# Computed Edits to a Helical Minibinder Against an XRE Family Regulator

## Target and starting design

A lysine stands at the edge of the site, beside a mostly greasy surface built from helices and one short loop. It offers a binder two things at once: a positive charge to pair with an acid, and a long carbon chain to pack against. The target is an XRE family transcriptional regulator from Bacteroidales, and the sequence used may be only one domain of it. Regulators of this family typically bind DNA through a helix-turn-helix fold.

Target sequence: MAEKKHQLTALGIAYEAVIKLGYTHSKLARLDSSINYPTLRNIRDGKKMKKATERFYLKLFFDLINKEYERRMTCGGDGAVSLLIVMKNILEAELK

Starting binder, a minibinder: MAEEVREELEFEFDILDLILERLPGILTEADIDQLEDLLAKLDRMTKDAAFGDDDDDDEETRREKKELVEWADERRDRIKEVLRELRRR

Predicted starting complex, target first:
């Protein structure tokens, strides 16, 4: 029983976080016409892409994660925001 | 521990597990406060499980609490290792 390993990047981890937040590929594709299924699959699989494409998706995923962070902070309580903050830090560093 | 708390923790620890297993070097000094926050959550889970472990628990509940404690201890150790590395910078 062996699974194929995928090289994970900051973008790949952000993708998994966004998927866990409830975004499907079809929901993501509706956000912007330049979003396409082959690129989303490449991100999932940790494949290389052009730097401009990588930066577009890094910013997209940052915005989605930040939106959920803002929602949880607005709803109050001790919501699970620690990993959202970690992800925002990671993506900000990558976008610099 | 309510199911809502467990579900919130599952999201956080699913992604944390992925980071720690696949790309632990991505974490920086900016993440120290949040990693310590996660340690505190793990400590609370362990304390709650130990506090609720009494003679009235059935065998399944006792097993689940032990597994939770072991699960949390493993992650605590991994987070402490990362924190040690980050603080050496």
């Amino acid at each position: 029983m062996a699974e194929k390993k995928h090289q994970l990047t900051a973008l790949g981890i952000a993708y998994e976080a966004v998927i866990k937040l409830g975004y499907t590929h079809s929901k993501l594709a509706r956000l912007d016409s330049s979003i396409n299924y082959p690129t989303l699959r490449n991100i999932r699989d940790g494949k290389k892409m052009k730097k401009a494409t990588e930066r577009f998706y890094l910013k997209l995923f940052f915005d989605l994660i930040n939106k959920e962070y803002e929602r949880r902070m607005t709803c109050g309580g001790d919501g699970a925001v620690s990993l959202l903050i970690v992800m925002k830090n990671i993506l900000e560093a990558e976008l610099k | 521990m309510a199911e809502e708390v467990r579900e919130e923790l599952e999201f956080e620890f699913d992604i944390l597990d992925l980071i720690l297993e696949r790309l632990p070097g991505i974490l920086t000094e900016a993440d120290i406060d949040q990693l310590e926050d996660l340690l505190a959550k793990l400590d609370r889970m362990t304390k709650d499980a130990a506090f609720g472990d009494d003679d009235d628990d059935d065998e399944e509940t006792r097993r689940e609490k032990k597994e939770l404690v072991e699960w949390a201890d493993e992650r605590r150790d991994r987070i402490k290792e990362v924190l040690r590395e980050l603080r050496r910078r």

The lysine is target Lys20. Around it lie target Ile13, Ala17 and Leu21, then the loop from Asp78 to Val81, and then the helix carrying Ser82, Leu83, Val86, Met87 and Ile90. In the starting design, binder helix 1 supplied most of the contacts: Phe11 and Asp14 met Lys20, while Glu12 reached Ala80, Ser82 and Leu83. Binder helix 2 added Gln34 and Leu38 near Ser82. Structures and outcomes alike were calculated; nothing here was measured in a laboratory. Each trial was compared with the incumbent, the best design up to that point.

## 1. Threonine in place of Ile15

The edit fell in the middle of binder helix 1, where Ile15 packed against target Glu16, Ala17 and Leu83. Predicted affinity was higher, and the threonine variant became the incumbent. Thr15 kept Leu83, gave up Glu16 and Ala17, and took up Met87. Elsewhere, binder Glu4 and Glu8 formed salt bridges with target Arg71, although Glu8 also came near the like-charged Glu68. The new pairings of opposite charge may have contributed, but the contacts do not settle why threonine did better than isoleucine.

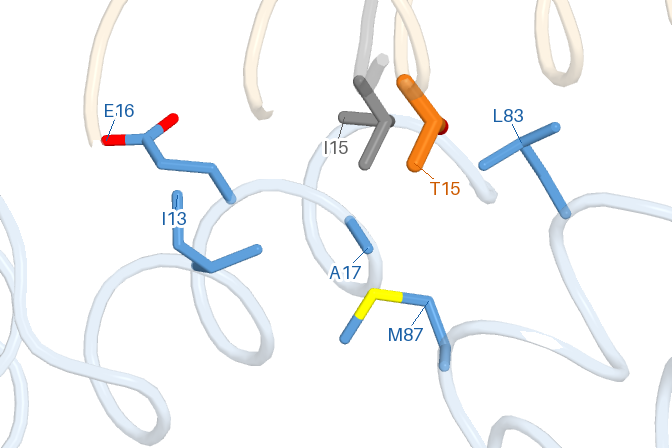
Threonine in place of Ile15, with the old side chain gray, the new one orange and target residues Ile13, Glu16, Ala17, Leu83 and Met87 blue. These views use one predicted model apiece and draw its polar contacts as dashes; the text goes by what most predictions agree on, which may be fewer bonds.

## 2. Serine in place of Thr15

The same position was edited again. Thr15 in the incumbent packed against target Leu83 and Met87. With serine there, computed binding went down, and the incumbent stayed. Ser15 still met Leu83 but no longer Met87, and binder Gln34 lost its hydrogen bond to target Ser82. Serine lacks threonine's methyl group, so a likely reason is the loss of nonpolar surface facing Met87.

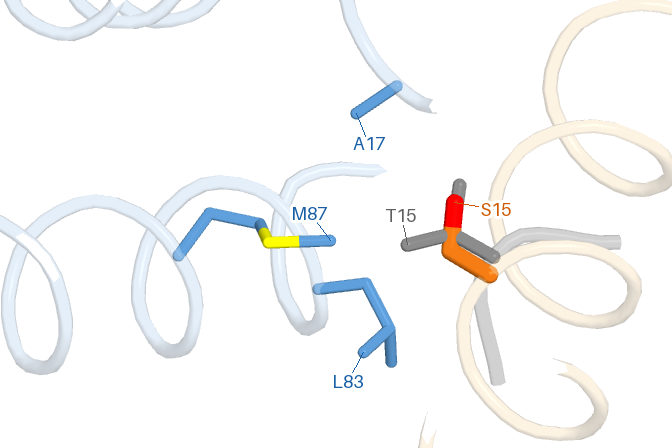
Serine in place of Thr15, shown with target residues Ala17, Leu83 and Met87.

## 3. Valine in place of Leu38

This edit moved to binder helix 2, where Leu38 packed against target Ser82 and Leu83. The variant underperformed in silico by a wide margin, so threonine at position 15 remained the only accepted change. The model did not settle on a trustworthy placement for the variant, and no new contacts can be read from it. Valine is smaller than leucine, and the missing bulk may have left the contact with Leu83 poorly filled.

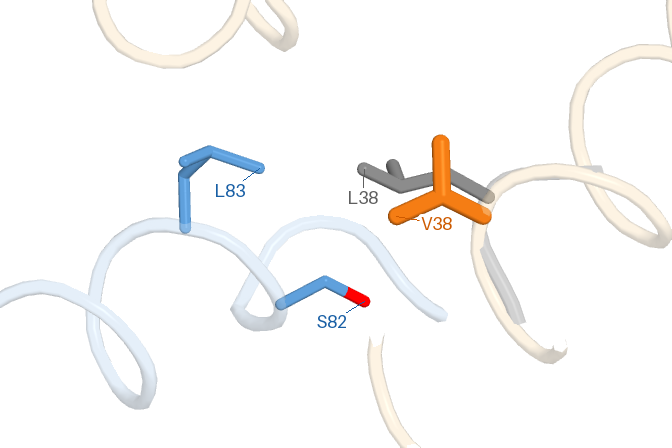
Valine in place of Leu38, with the variant laid onto the earlier design's pose beside target residues Ser82 and Leu83.

## 4. Leucine in place of Ile19

Ile19 lies one turn beyond position 15 on binder helix 1. In the incumbent it made only light contact with target Ile13, Leu83, Val86, Met87 and Ile90. Predicted binding was much reduced by leucine, and the incumbent was kept. Leu19 nevertheless packed more firmly against Ile13 and Met87. The contacts therefore do not explain the result; the two side chains are equally greasy and equal in size, differing only in where they branch.

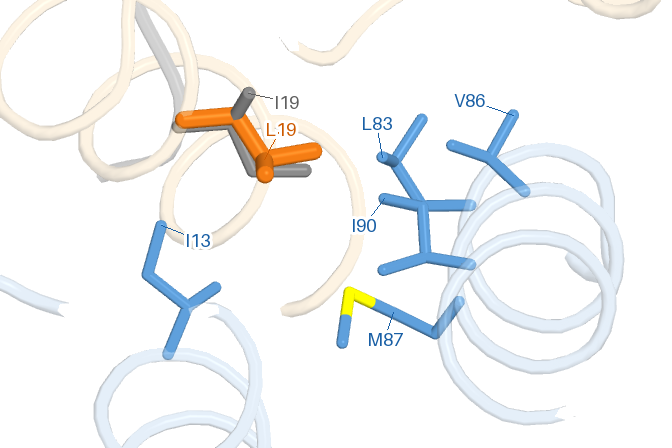
Leucine in place of Ile19, shown with target residues Ile13, Leu83, Val86, Met87 and Ile90.

## 5. Histidine in place of Arg22

Arg22 sits near the end of binder helix 1. Its side chain hydrogen-bonded to the backbone of target His6 and packed against His6 and Leu8, while its backbone paired with that of Leu8. Predicted binding was essentially unchanged, and the edit was not carried forward. His22 packed against target Gln7 and Leu8, with a hydrogen bond from its backbone to Gln7 and one from its side chain to the backbone of Leu8. Both residues are polar and can hydrogen-bond, which probably explains the near tie. Nearby, Ile19 gained Ile13, Leu23 gained Ala10 and Asp31 gained a hydrogen bond to Asn89, while Gln34 lost its bond to Ser82.

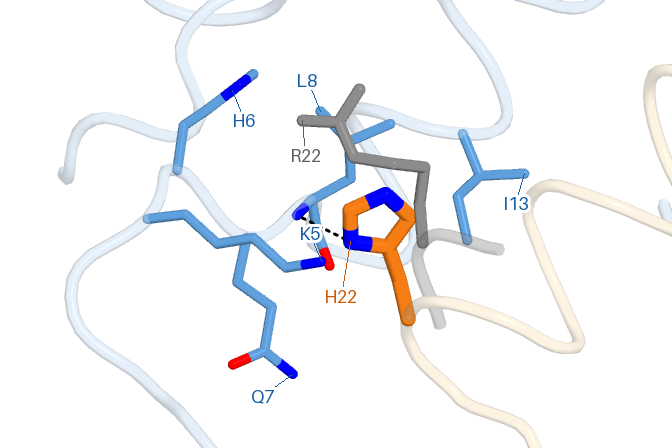
Histidine in place of Arg22, shown with target residues Lys5, His6, Gln7, Leu8 and Ile13.

## 6. Leucine in place of Phe11, serine in place of Lys41

Two edits were made together. Phe11, on binder helix 1, packed against target Ala17, Lys20, Leu21 and Leu84; Lys41, on helix 2, had no lasting contact with the target. The modelled interface deteriorated sharply, and the incumbent stood. No dependable pose emerged, so neither new side chain can be assigned contacts. Losing the broad aromatic ring of Phe11 is a plausible cause, but the trial cannot separate it from the change at position 41.

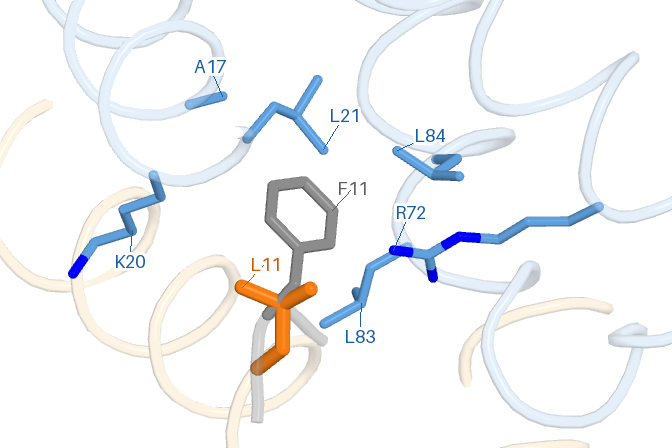
Leucine in place of Phe11, shown with target residues Ala17, Lys20, Leu21, Arg72, Leu83 and Leu84.

## 7. Leucine in place of Thr15, arginine in place of Leu39

This pair returned to position 15, where Thr15 touched target Leu83 and Met87, and added an edit at Leu39 on helix 2, which had no steady target contact. The double variant outperformed the incumbent in silico and replaced it. Leu15 held the same two target residues, and Arg39 remained without a steady partner. Around them, the Glu8 side chain hydrogen-bonded to the backbone of target Ala80, Leu9 packed against Ala80, and the Glu12 side chain reached the backbone of Leu84. Glu8 also moved clear of Glu68, though Gln34 lost its hydrogen bond to Ser82 and Leu38 loosened from that residue. Leucine's larger nonpolar side chain may suit Leu83 and Met87, but the gain belongs to the pair.

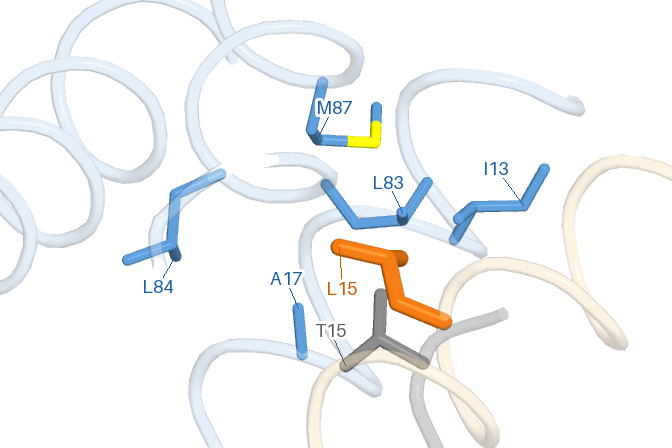
Leucine in place of Thr15, shown with target residues Ile13, Ala17, Leu83, Leu84 and Met87.

## 8. Valine in place of Leu38

The edit from trial 3 was repeated in the new incumbent, where Leu38 now touched target Ser82 and Leu83 only lightly. Computed binding again went down by a large margin, leaving the Leu15 and Arg39 design in place. Val38 packed against Leu83, Phe11 gained Arg72, and Gln34 gained a hydrogen bond to Ser82. In exchange, Glu8 and Leu9 lost their contacts with Ala80, and Glu12 no longer packed against Val81. Valine's smaller size may again be at fault, although the contacts do not show how it disturbed helix 1.

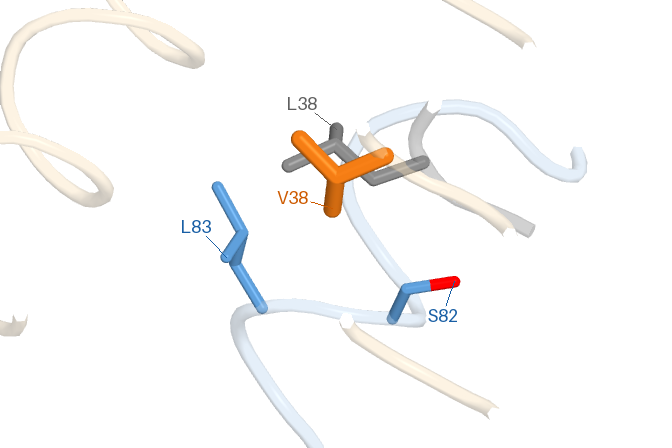
Valine in place of Leu38, shown with target residues Ser82 and Leu83.

## 9. Threonine in place of Glu12, arginine in place of Ile26

Glu12, on binder helix 1, packed against target Ala80, Val81, Ser82 and Leu83, and its side chain hydrogen-bonded to the backbone of Ser82, Leu83 and Leu84. Ile26, in the loop after that helix, packed against target Ile90. With both replaced, predicted affinity was far lower, and the incumbent was retained. The modelling gave no reliable arrangement to inspect. Arginine would bring charge to a greasy contact and threonine would remove an acid, so either edit could have done harm.

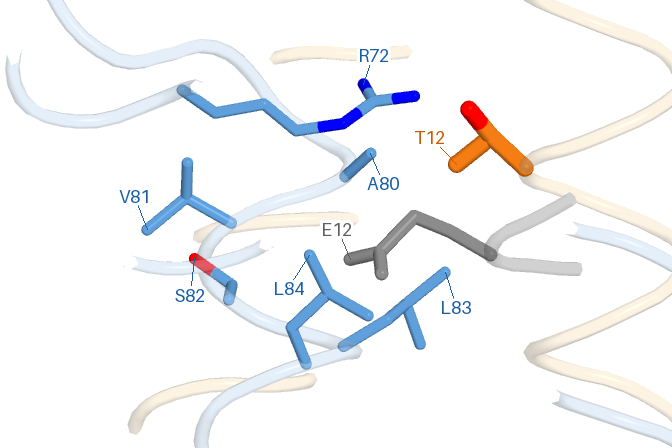
Threonine in place of Glu12, shown with target residues Arg72, Ala80, Val81, Ser82, Leu83 and Leu84.

## 10. Threonine in place of Glu12

Here the Glu12 edit was tested alone, against the same packing and the same hydrogen bonds to the target backbone from Ser82 to Leu84. The variant underperformed badly in silico, and the incumbent held. Once more, no contact could be assigned with confidence. The edit was therefore damaging by itself, probably because threonine is too short to replace glutamate's reach. The separate effect of arginine at position 26 remained unknown.

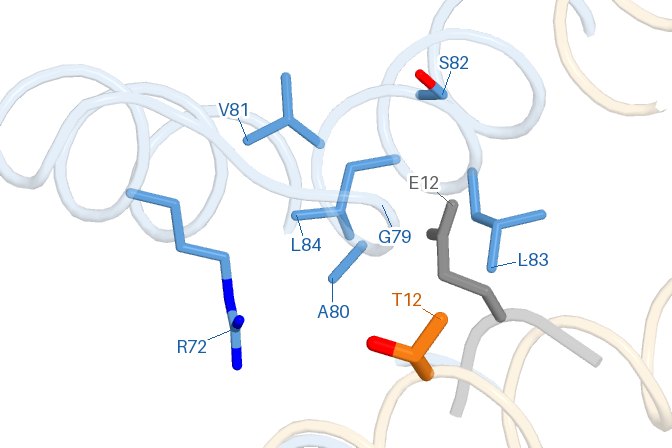
Threonine in place of Glu12, shown with target residues Arg72, Gly79, Ala80, Val81, Ser82, Leu83 and Leu84.

## 11. Tyrosine in place of Glu4

Glu4 lies near the start of binder helix 1. Its earlier salt bridge with target Arg71 was no longer steady in the incumbent. Tyrosine left computed binding about level, and the incumbent was kept. Tyr4 found no steady target contact either. With little interaction to lose or gain, a neutral result is unsurprising.

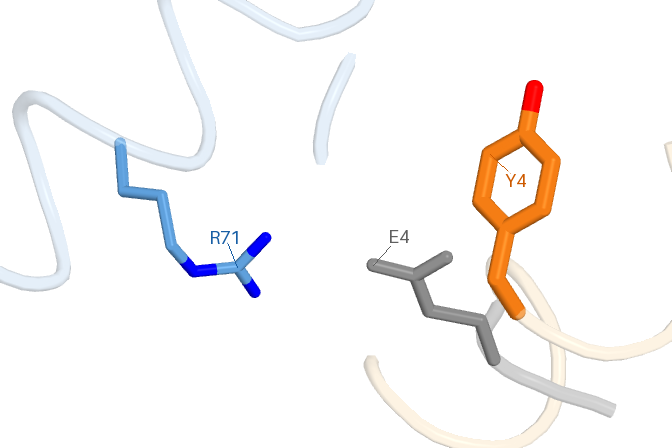
Tyrosine in place of Glu4, shown with target residue Arg71.

## 12. Glutamate in place of Asp55, arginine in place of Lys66

Asp55, in a binder loop, and Lys66, on helix 3, both lacked steady contact with the target. Predicted binding did not meaningfully change, and neither edit was adopted. Glu55 and Arg66 likewise stayed clear of the target. Each edit preserved its residue's charge, which fits the flat outcome.

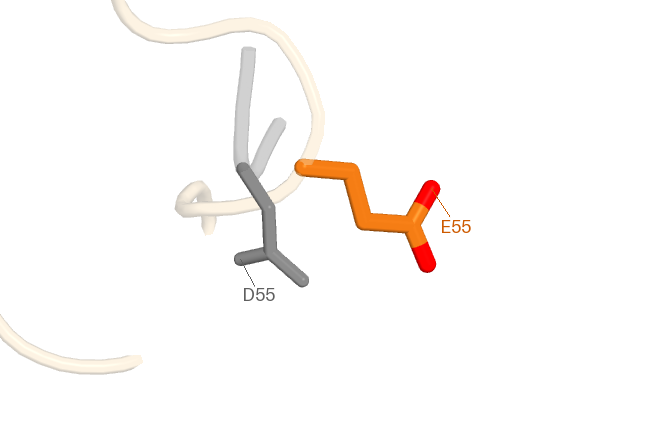
Glutamate in place of Asp55, with the old binder laid onto the new pose and no target residue close enough to be drawn.

## 13. Histidine in place of Arg22, valine in place of Leu38

Arg22 now packed against target Ile13, and Leu38 lightly touched Ser82 and Leu83. With both replaced, the modelled interface deteriorated, and the incumbent remained. His22 packed against Gln7 and Leu8, its backbone bonding to Gln7 and its side chain to the backbone of Leu8; Val38 packed against Leu83. Asp31 gained a hydrogen bond to Asn89, and Lys41 one to the backbone of Gly79, but Glu8 and Leu9 lost Ala80, and the Gln34 backbone lost Ser82. Since valine alone had been harmful in this same incumbent, it probably accounts for much of the decline.

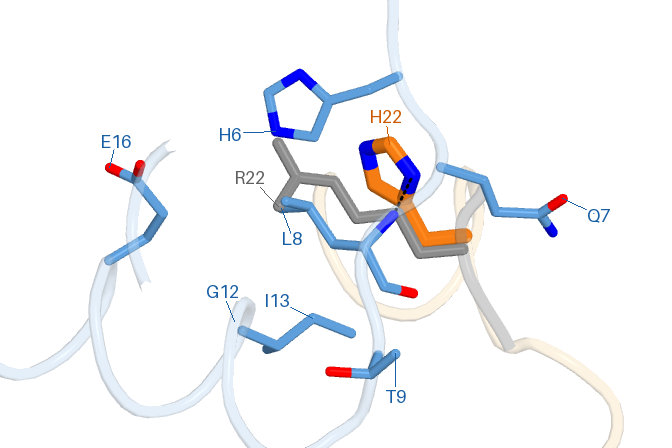
Histidine in place of Arg22, shown with target residues His6, Gln7, Leu8, Thr9, Gly12, Ile13 and Glu16.

## 14. Glutamine in place of Trp71

Trp71 sits on binder helix 3 and had no steady contact with the target. Predicted affinity fell steeply with glutamine, and the incumbent was unchanged. The model offered no firm placement of the variant. Interface contacts cannot explain this; the large aromatic side chain may instead help hold the binder's own helices together.

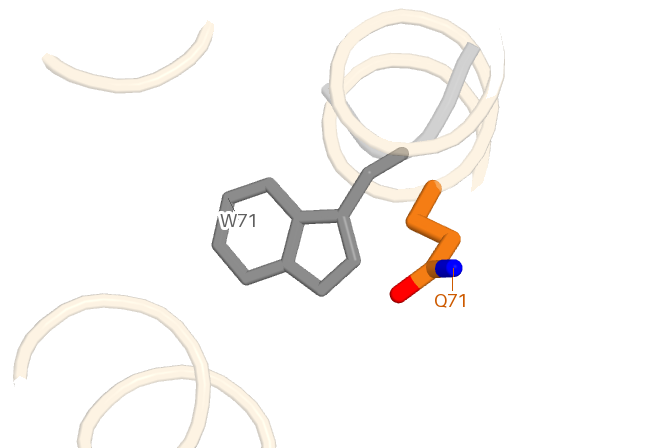
Glutamine in place of Trp71, with no target residue close enough to be drawn.

## 15. Phenylalanine in place of Leu15, glutamine in place of Arg22

Leu15 packed against target Leu83 and Met87, and Arg22 against Ile13. Replacing both greatly reduced predicted binding, and the incumbent stood. Neither new side chain could be placed dependably. Phenylalanine may be too bulky for the space leucine filled, but glutamine changed at the same time, so the blame cannot be assigned.

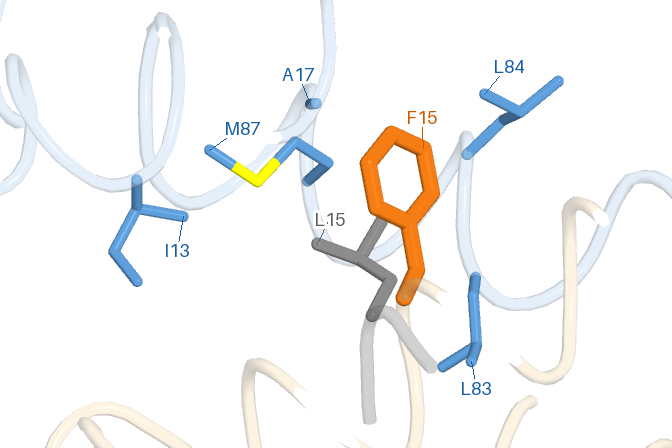
Phenylalanine in place of Leu15, shown with target residues Ile13, Ala17, Leu83, Leu84 and Met87.

## 16. Methionine in place of Asp37, isoleucine in place of Leu38

These neighbors on binder helix 2 made light contacts: Asp37 with target Ser82, and Leu38 with Ser82 and Leu83. Computed binding went down, and the incumbent was kept. Met37 still only grazed Ser82, while Ile38 packed against Ser82 but not Leu83. Gln34 gained a hydrogen bond to Ser82. Helix 1, however, lost the salt bridges from Glu8 to Arg71 and from Asp14 to Lys20, as well as Glu12's bond to the backbone of Leu84. Those lost charge pairings are a likely reason, though the pair of edits hides which change caused them.

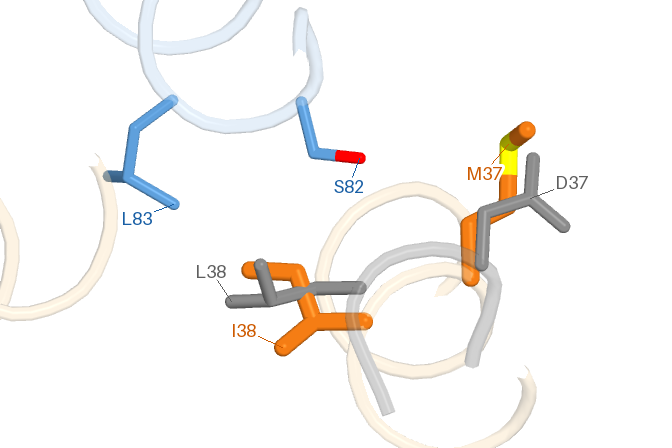
Isoleucine in place of Leu38 and methionine in place of Asp37, shown with target residues Ser82 and Leu83.

## 17. Alanine in place of Leu27, glutamate in place of Leu38

Leu27, in the loop between binder helices 1 and 2, brushed target Val86, and Leu38 brushed Ser82 and Leu83. The double variant fared far worse in silico, and the incumbent survived. The binder shifted on the target: Ala27 lost steady contact, Glu38 lay against Leu83, Ile19 moved onto Leu83 and Val86, and Arg22 paired with Glu94. Glu8 lost Arg71, Arg72 and the Ala80 backbone. Placing a charge against greasy Leu83 was probably unfavorable, but the alanine edit may also have contributed.

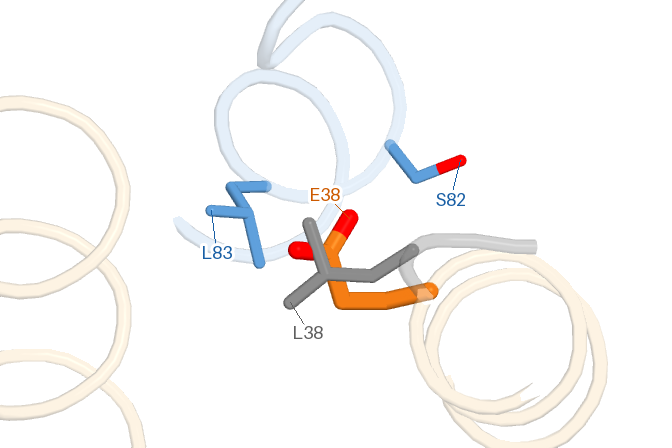
Glutamate in place of Leu38, shown with target residues Ser82 and Leu83.

## 18. Isoleucine in place of Leu15, phenylalanine in place of Gln34

Leu15 packed against target Leu83 and Met87. Gln34, on binder helix 2, packed against Ser82, Ile85 and Val86, and its backbone hydrogen-bonded to Ser82. Predicted binding was severely reduced with both replaced, and the incumbent was not displaced. No trustworthy pose was available. A bulky aromatic ring in place of polar glutamine may fit poorly beside Ser82, but the isoleucine edit cannot be excluded as a cause.

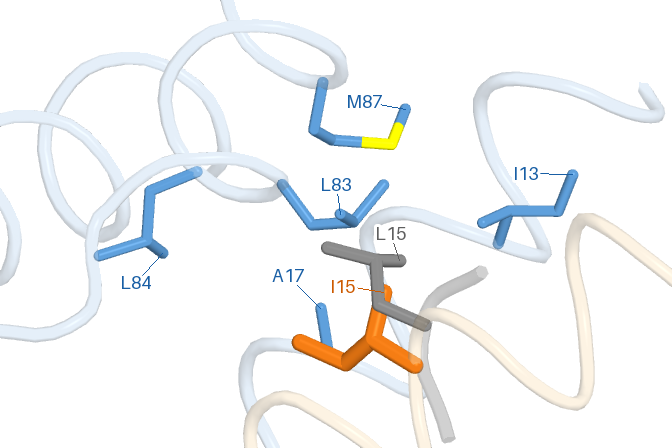
Isoleucine in place of Leu15, with the variant laid onto the earlier design's pose beside target residues Ile13, Ala17, Leu83, Leu84 and Met87.

## Overall best design

The best design overall was the one accepted in trial 7, which differs from the start by leucine in place of Ile15 and arginine in place of Leu39. Its predicted affinity was far higher than that of the starting design, and its modelled interface was confident.

Final binder: MAEEVREELEFEFDLLDLILERLPGILTEADIDQLEDLRAKLDRMTKDAAFGDDDDDDEETRREKKELVEWADERRDRIKEVLRELRRR

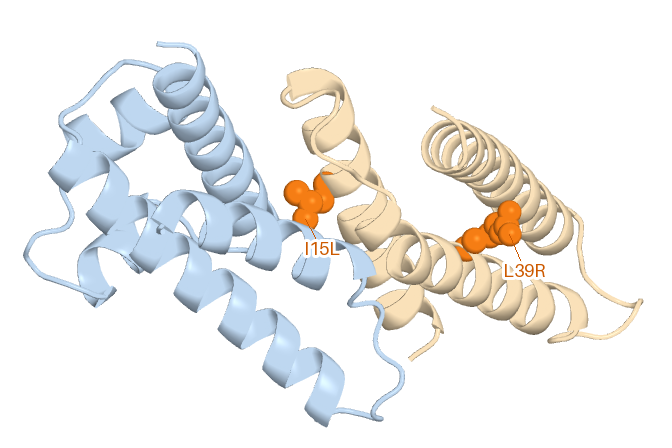
The whole final complex, with the target pale blue, the binder pale orange and the side chains that differ from the start as orange spheres.

## What this target wants from a binder

The predictions favor a first helix that is greasy in its middle and acidic at chosen points. Position 15 needs a mid-sized side chain that reaches target Leu83 and Met87. Threonine did better than isoleucine or serine, and leucine did better still, though only alongside Arg39. Phenylalanine failed there in company with another edit. Position 19 favored isoleucine over leucine, for reasons the contacts do not reveal.

Glu12 was among the clearest requirements: it bonded to the target backbone from Ser82 to Leu84, and threonine alone was very damaging. Phe11 appears valuable against Lys20, Leu21 and Leu84, although its edit was never isolated. Glu8 facing Arg71, Asp14 facing Lys20 and Arg44 facing Asp78 offered matching charges, but none of these binder residues was itself edited.

On the second helix, leucine was favored at position 38. Valine alone failed in both incumbents; isoleucine and glutamate also lost, but each with a partner edit. Keeping Gln34 beside Ser82 and Ile26 against Ile90 is sensible but less certain. Position 22 accepted histidine about as well as arginine when tested alone in the earlier incumbent.

Trp71 should be kept despite lying away from the target, while positions 4, 55 and 66 seemed tolerant of the edits tried. Overall, the predictions advise against shortening Glu12, trimming Leu38 or, more tentatively, setting a charge against Leu83.